User: The target is the Eggerthella serine/threonine-protein kinase BtrW: MQTCTMRIEAALGNEPAVQRFLTEALGTTECPPKARKELRLAVEELFVNVARYAYDPGSGDVEVSVSLASDGCGARVVLRDGGVPFDPFGHADPEAPRSVEETPIGGLGIMMVKRLMDAHSYRYVDGCNEVTIAKRW

The starting nanobody is: QLQLVESGGGLVQAGGSLRLSCTASGSYHQMGWFRQGPGKEREFVAVILSYGGSTYYVDSVKGRFTISRDNAKNTLYLQMNSLKSEDTAVYYCAAEYYGRGSITIYWGKGTRVTVSS

Predicted starting complex, target first:
Amino acid sequence: MQTCTMRIEAALGNEPAVQRFLTEALGTTECPPKARKELRLAVEELFVNVARYAYDPGSGDVEVSVSLASDGCGARVVLRDGGVPFDPFGHADPEAPRSVEETPIGGLGIMMVKRLMDAHSYRYVDGCNEVTIAKRW
Amino acid sequence: QLQLVESGGGLVQAGGSLRLSCTASGSYHQMGWFRQGPGKEREFVAVILSYGGSTYYVDSVKGRFTISRDNAKNTLYLQMNSLKSEDTAVYYCAAEYYGRGSITIYWGKGTRVTVSS
Repeated sequence: MQTCTMRIEAALGNEPAVQRFLTEALGTTECPPKARKELRLAVEELFVNVARYAYDPGSGDVEVSVSLASDGCGARVVLRDGGVPFDPFGHADPEAPRSVEETPIGGLGIMMVKRLMDAHSYRYVDGCNEVTIAKRW
Repeated sequence: QLQLVESGGGLVQAGGSLRLSCTASGSYHQMGWFRQGPGKEREFVAVILSYGGSTYYVDSVKGRFTISRDNAKNTLYLQMNSLKSEDTAVYYCAAEYYGRGSITIYWGKGTRVTVSS
């Protein structure tokens, strides 16, 4: 399994650099255009959440790792930050069962991530949030 | 405190068009549309991301529906073209708000769309 890693300040202005890194890492495979777009959308949401919320107040870094499956038909992306502990996947899906009651747990972007990705997970390890997504094609 | 008001629903013939609007009383990060058909669970329709304006649609509406947002007016839109009877539902505006380490979703009361065949 081949892994590429980038460490960068978690600031909104750096999101384009993260996207270029992801594109370059995926460019070493036969990643279909649809899967590439879905991974870019998922990484956009996860990175923006770190940039906006992980270190508020303050600032810090995010480490982005892209691991390619040995069969060339998948990728795993890990975002690791040293911010406040927060599990984005630990909330209920925003598709609420009742129309009149507020059921406001989980984000719209995270709902999108869950729908686009084949797997997602979270752990808090060594003082860091570690968010993992995976897509196969 | 924070309110979402939908409008633009109504009765329309199959093949027709409607534009839904949702006006927000405050600033939100991400906004989207959901719908609930008769006897069905509420389902995702479309989302527009706050960063960069990227959009995502459920496959059943892709190419027919367009989500857009006017931040100056705090208004979310859903342009619905080539409507089918399957699109009959109550349509809900949803908005994502982030504060103090948590994410909250606010929902409108909904606007009914009925597509007659």

Model: The structures and changes in binding described here are all predictions, not measurements.

User: The first round pairs Met31Val with Tyr98Val, numbering sequentially along each chain. The binder's Met31 grazes target Leu108, and its Tyr98 rests against target Tyr53. What happens to binding?

Model: Predicted binding decreases, so the starting design stays. Both valines keep those contacts, but binder His29 loses its hydrogen bond to target Tyr53. A new salt bridge from binder Asp59 to target Lys34 apparently doesn't compensate. Neither substitution can be blamed alone.

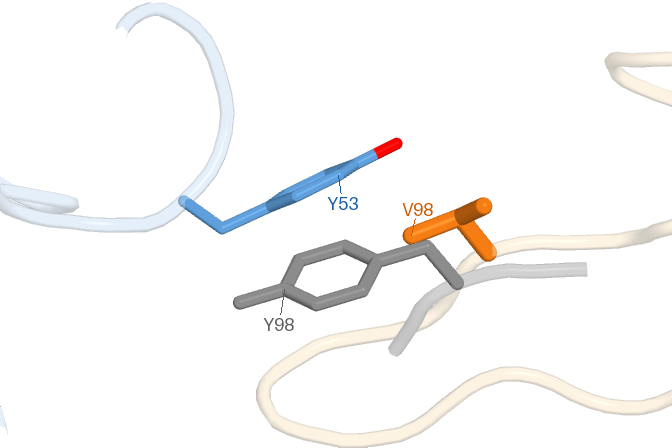
Tyr98Val beside target Tyr53, with the old side chain gray, the new one orange and the target blue. Each close-up shows one of several predicted models, with close polar atoms joined by dashes; a bond that most other predictions lack is treated as absent in the text.

User: If we introduce Gln30Ile, replacing a hydrogen bond donor to target Glu45, should we expect improvement?

Model: No, expect a decline. Ile30 lies against target Leu108, but the Glu45 bond is gone, and binder His29 leaves target Tyr53 for Val48. The added nonpolar contact probably cannot repay the lost hydrogen bonds.

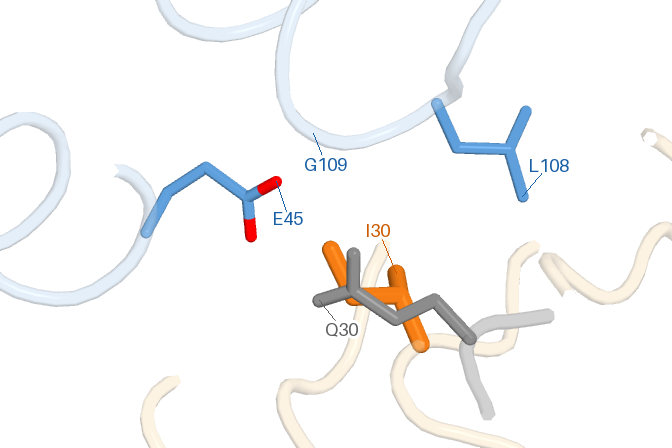
Gln30Ile with target Glu45, Leu108 and Gly109.

User: Say whether Glu96Val with Tyr98Leu raises binding. Glu96 contacts target Gly107 and Leu108 and hydrogen-bonds to the backbone of Leu108 and Gly109, while Tyr98 meets target Tyr53.

Model: It doesn't; predicted binding falls sharply. No reliable bound arrangement emerges, so the new contacts are unknown. Valine's side chain cannot accept those backbone hydrogen bonds, a plausible cause, though the leucine may contribute.

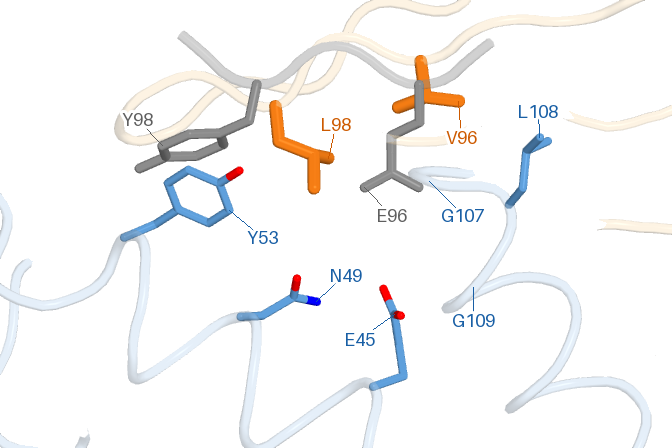
Glu96Val and Tyr98Leu with target Tyr53, Gly107, Leu108 and Gly109.

User: What verdict would you give Ser54Asp? The serine hydrogen-bonds to target Glu44.

Model: Unfavourable; predicted binding goes down. Asp54 touches target Leu41 but puts a negative charge beside Glu44, likely turning an attraction into repulsion. Binder His29 also loses hold of target Tyr53.

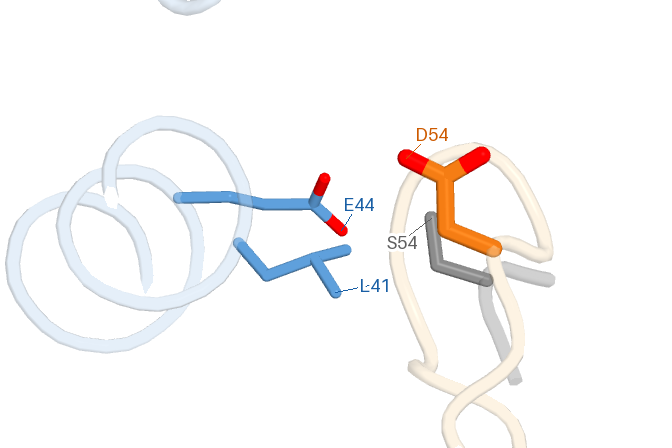
Ser54Asp with target Leu41 and Glu44.

User: Suppose we combine Leu49Lys and Ile105Ala. Leu49 sits against target Met112, and binder Ile105 lies along target Gly106, Gly107 and Leu108. What happens to binding?

Model: It is predicted to drop steeply, and the binder can't be placed with confidence. Adding charge at one nonpolar contact while trimming another may be responsible, but the effects can't be separated.

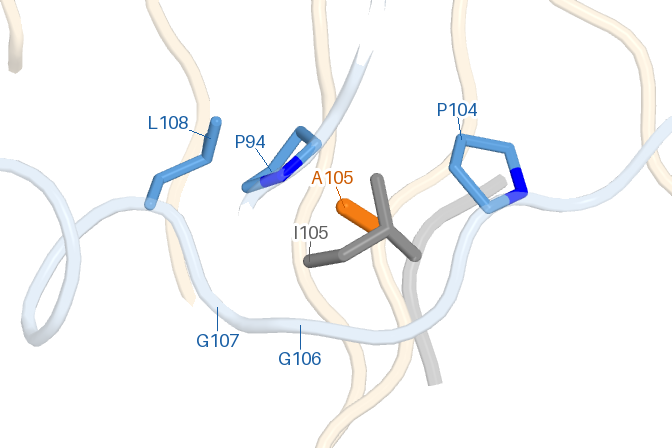
Ile105Ala with target Pro94, Gly106, Gly107 and Leu108.

User: Should we expect Tyr56Phe with Ile105Phe to improve the binder? Tyr56 touches target Met112 and Leu116, and the isoleucine covers that same loop.

Model: No, expect weaker binding. Phe56 keeps both partners and adds target Arg115. Phe105 touches target Pro94 and Leu108 but gives up Gly106 and Gly107. A rigid ring may follow this loop less well, although the missing tyrosine hydroxyl could also matter.

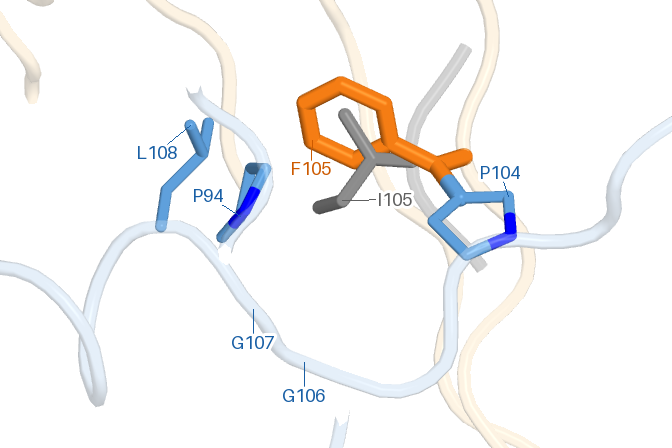
Ile105Phe with target Pro94, Gly106, Gly107 and Leu108.

User: Does His29Gly with Tyr51Leu raise binding? His29 hydrogen-bonds to target Tyr53. Tyr51 nestles among target Leu12, Glu15, Glu44 and Val48, bonding to the Leu12 backbone.

Model: It doesn't; computed binding is far lower, and the binder shifts position. Gly29 only brushes target Arg52, and Leu51 retains just target Glu15 and Val48. Removing both rings and their hydrogen bonds probably loosens this side of the interface.

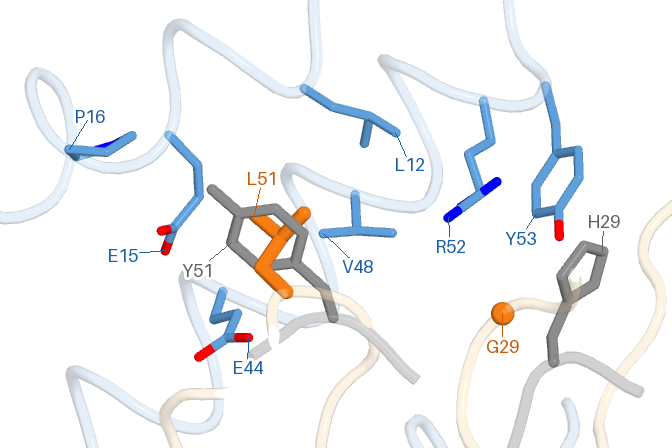
His29Gly and Tyr51Leu with target Leu12, Glu15, Val48, Arg52 and Tyr53.

User: What is your verdict on Glu96Asp? The glutamate bonds to the backbone of target Leu108 and Gly109, but sits near the like charge of target Glu45.

Model: Neutral; predicted binding is flat, and the starting nanobody remains the best design so far. The shorter Asp96 keeps its contact and bond with target Leu108, loses Gly107 and Gly109, and no longer crowds Glu45. Reduced repulsion may offset the reduced contact.

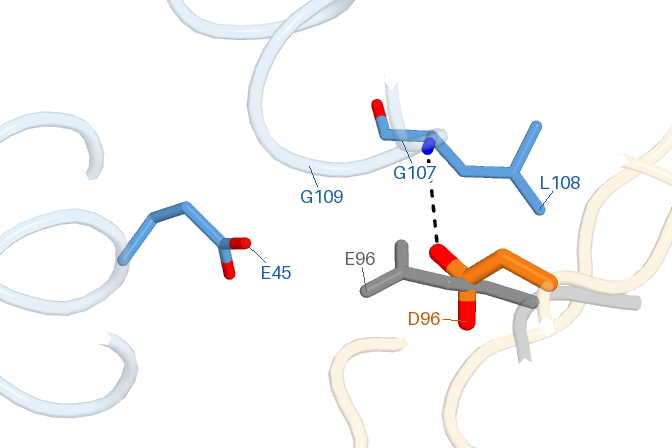
Glu96Asp with target Glu45, Gly107, Leu108 and Gly109.

User: This round introduces His29Asn and Gln30Asn, where the old residues hydrogen-bond to target Tyr53 and Glu45 respectively. What happens to binding?

Model: Predicted binding increases, and both substitutions carry forward. The asparagines preserve both bonds, Asn30 also touches target Leu108, and binder Phe44 settles against target Glu95. Compact polar groups may fit more comfortably here, though neither earns the credit alone.

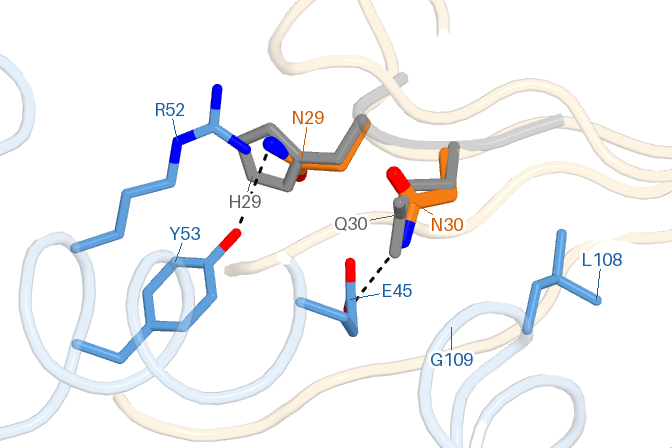
His29Asn and Gln30Asn with target Glu45, Tyr53 and Leu108.

User: If we add Met31Ile and Leu49Asn to that design, should it improve? Met31 skims target Leu108, and Leu49 leans on target Met112.

Model: No, expect a large decline, with no trustworthy placement of the binder. A shorter, polar residue at binder position 49 may cover the methionine poorly, but there are no contacts to confirm that or to clear Met31Ile.

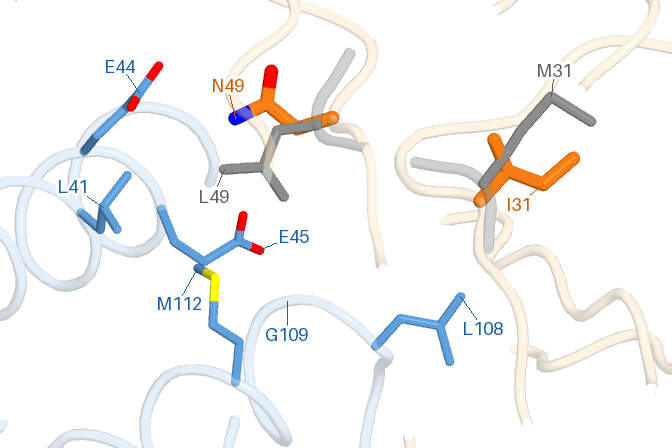
Met31Ile and Leu49Asn with target Leu41, Glu44, Leu108 and Met112.

User: Say whether Ser50Trp raises binding. Ser50 hydrogen-bonds to target Arg52.

Model: It doesn't; modelled binding is about level, so serine stays. The tryptophan loses that bond but spreads over target Leu12, Val48 and Arg52, while binder Asn29 picks up a bond to the arginine. The trade appears roughly even.

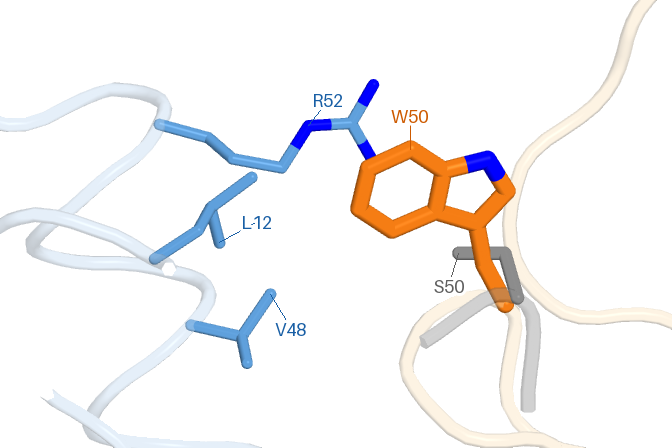
Ser50Trp with target Leu12, Val48 and Arg52.

User: How would you judge Gly52Ser? The glycine has no consistent contact with the target.

Model: Favourable; predicted binding goes up, making this the best design so far. Ser52 hydrogen-bonds to target Glu44 through both backbone and side chain, while binder Ser54 loses its bond there. Binder Tyr98 also gains a bond to target Asn49. The new serine probably holds the carboxylate better than the previous arrangement.

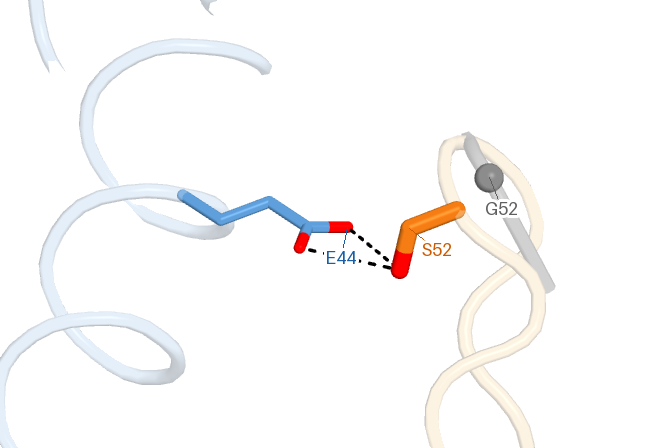
Gly52Ser with target Glu44.

User: Take Val47Tyr, at a valine that touches target Met112. What happens to binding?

Model: Predicted binding decreases greatly, even though Tyr47 reaches target Leu108, Gly109 and Met112 and bonds to the Gly109 backbone. Among other rearrangements, binder Phe34 loses target Pro94, and binder Tyr56 trades target Arg115 for Leu41. The bulky ring may gain its contacts at the expense of the surrounding fit.

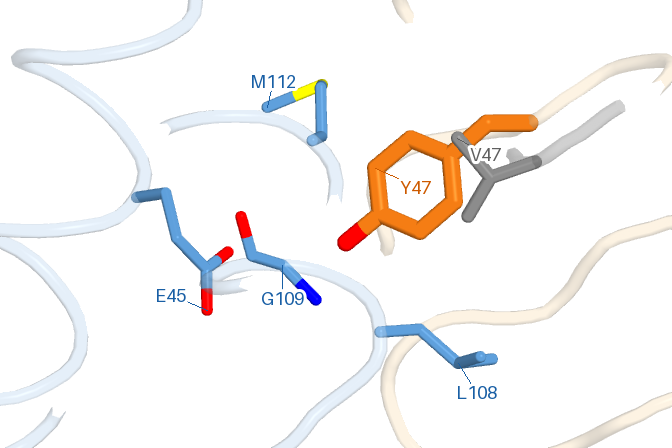
Val47Tyr with target Leu108, Gly109 and Met112.

User: Would Ile103Phe improve the binder? The isoleucine rests on target Gly107.

Model: Yes, improvement is expected, and the substitution is kept. Phe103 retains target Gly107 and adds Asn49, Tyr53, Phe86 and Gly106. The ring seems to fill a partly aromatic hollow between helix and loops, outweighing the loss of binder Tyr98's bond to target Asn49.

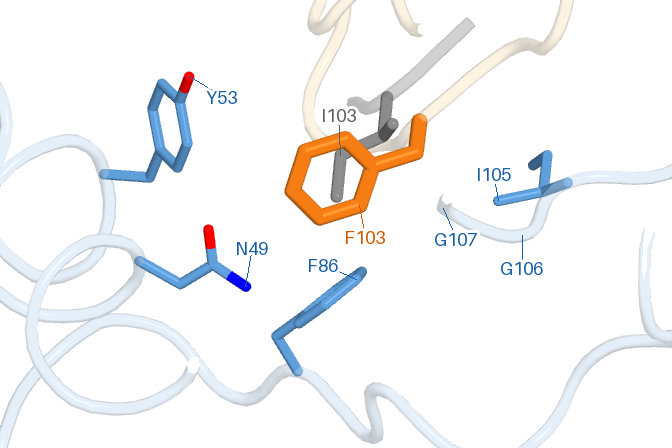
Ile103Phe with target Asn49, Tyr53, Phe86, Gly106 and Gly107.

User: Does Tyr51Arg with Tyr98Leu raise binding? Tyr51 contacts target Leu12, Glu15, Glu44 and Val48, and Tyr98 contacts target Tyr53.

Model: It doesn't; it lowers predicted binding a great deal. Arg51 keeps the backbone bond to target Leu12 and forms a salt bridge with Glu15, but abandons Glu44 and Val48. Leu98 still touches target Tyr53 and bonds to it through its own backbone. Binder Asn29 and Ser50 lose their bonds to target Tyr53 and Arg52. A charge pair probably cannot replace the ring's fit, though the leucine may share the blame.

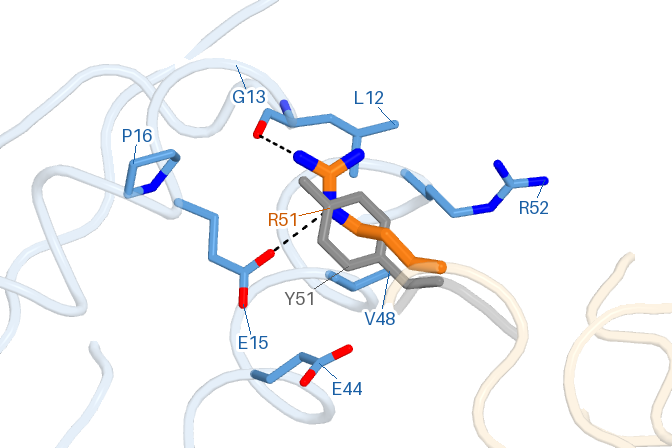
Tyr51Arg with target Leu12, Glu15, Glu44 and Val48.

User: What verdict does Leu49Arg get by itself? The leucine's partner is target Met112.

Model: Unfavourable; computed binding goes down. Arg49 keeps target Met112, touches Leu41, bonds to its backbone and forms a salt bridge with Glu44, while binder Phe103 loses target Asn49. These contacts don't readily explain the decline; partly burying a charge may cost more than it returns.

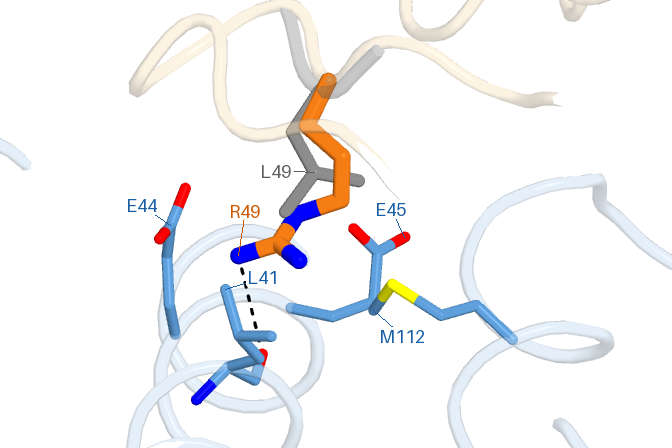
Leu49Arg with target Leu41, Glu44 and Met112.

User: Suppose we introduce Gly32Ile, where the glycine only just reaches target Leu108. What happens to binding?

Model: A large decrease is predicted. Ile32 presses on target Leu108, but binder Phe34 loses target Glu95, and binder Phe44 loses target Met111 and Arg115. New contacts form elsewhere, suggesting that the extra bulk pushes the interface into a poorer fit.

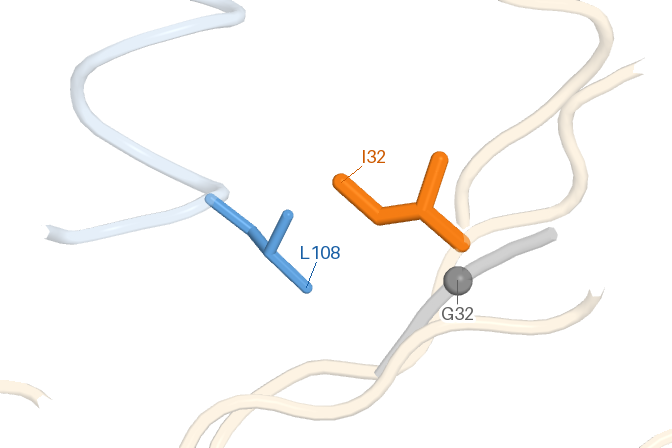
Gly32Ile with target Leu108.

User: Should we expect improvement from Thr55Gly with Tyr98Asn? Thr55 grazes target Leu41, and Tyr98 lies against target Tyr53.

Model: No, expect no meaningful change, so neither is kept. Gly55 makes no lasting contact, and Asn98 still meets target Tyr53. Binder Tyr56 gains a bond to target Arg115, while binder Phe103 exchanges target Asn49 and Tyr53 for Ile110. Neither old side chain seems essential, although opposing effects could cancel.

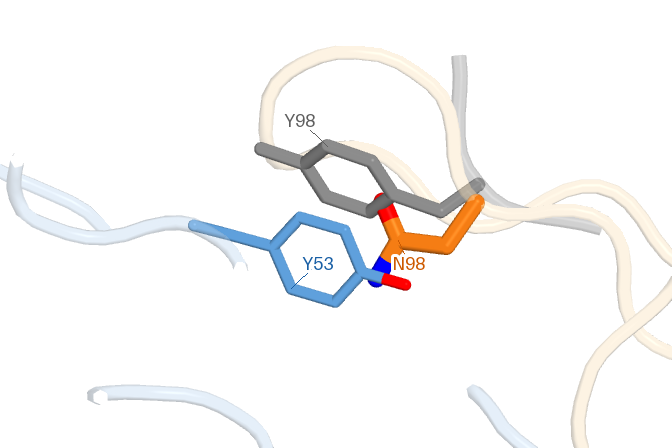
Tyr98Asn with target Tyr53.

User: Which design comes out best overall, and what does this target want from a binder?

Model: The best carries His29Asn, Gln30Asn, Gly52Ser and Ile103Phe. It is predicted to bind far better than the start, with a confidently modelled interface.

Its sequence is: QLQLVESGGGLVQAGGSLRLSCTASGSYNNMGWFRQGPGKEREFVAVILSYSGSTYYVDSVKGRFTISRDNAKNTLYLQMNSLKSEDTAVYYCAAEYYGRGSFTIYWGKGTRVTVSS

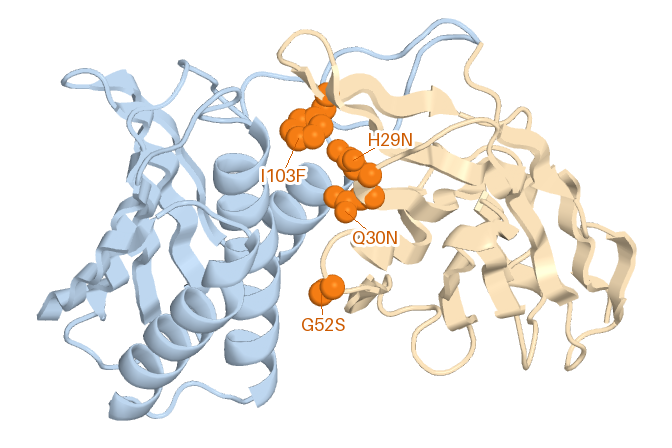
The final complex, with the target pale blue, the binder pale orange and side chains that differ from the start as orange spheres.

The predictions favor a snug nonpolar surface over target Leu108 and Met112. Binder Phe34, Ala94 and Ile105 meet the leucine, and binder Val47, Leu49 and Tyr56 meet the methionine, with Phe44 alongside on target Met111 and Arg115. At binder position 96, either glutamate or aspartate can accept a hydrogen bond from the target's Leu108 backbone.

Along the target's polar helix, they favor small, neutral hydrogen-bonding residues: binder Asn29, Asn30 and Ser52, facing target Tyr53, Glu45 and Glu44 respectively. Aromatic rings suit binder position 103, beside target Tyr53 and Phe86, and apparently position 51, where tyrosine combines broad contact with a bond to target Leu12. Binder position 50 accepts serine or tryptophan about equally.

The predictions argue against bulk at binder positions 32 and 47, a negative charge at 54, a nonpolar residue at 30, and arginine, or perhaps any polar residue, at 49. Extra contacts at one position do not guarantee better predicted binding, so each substitution is best judged together with what its neighbours lose.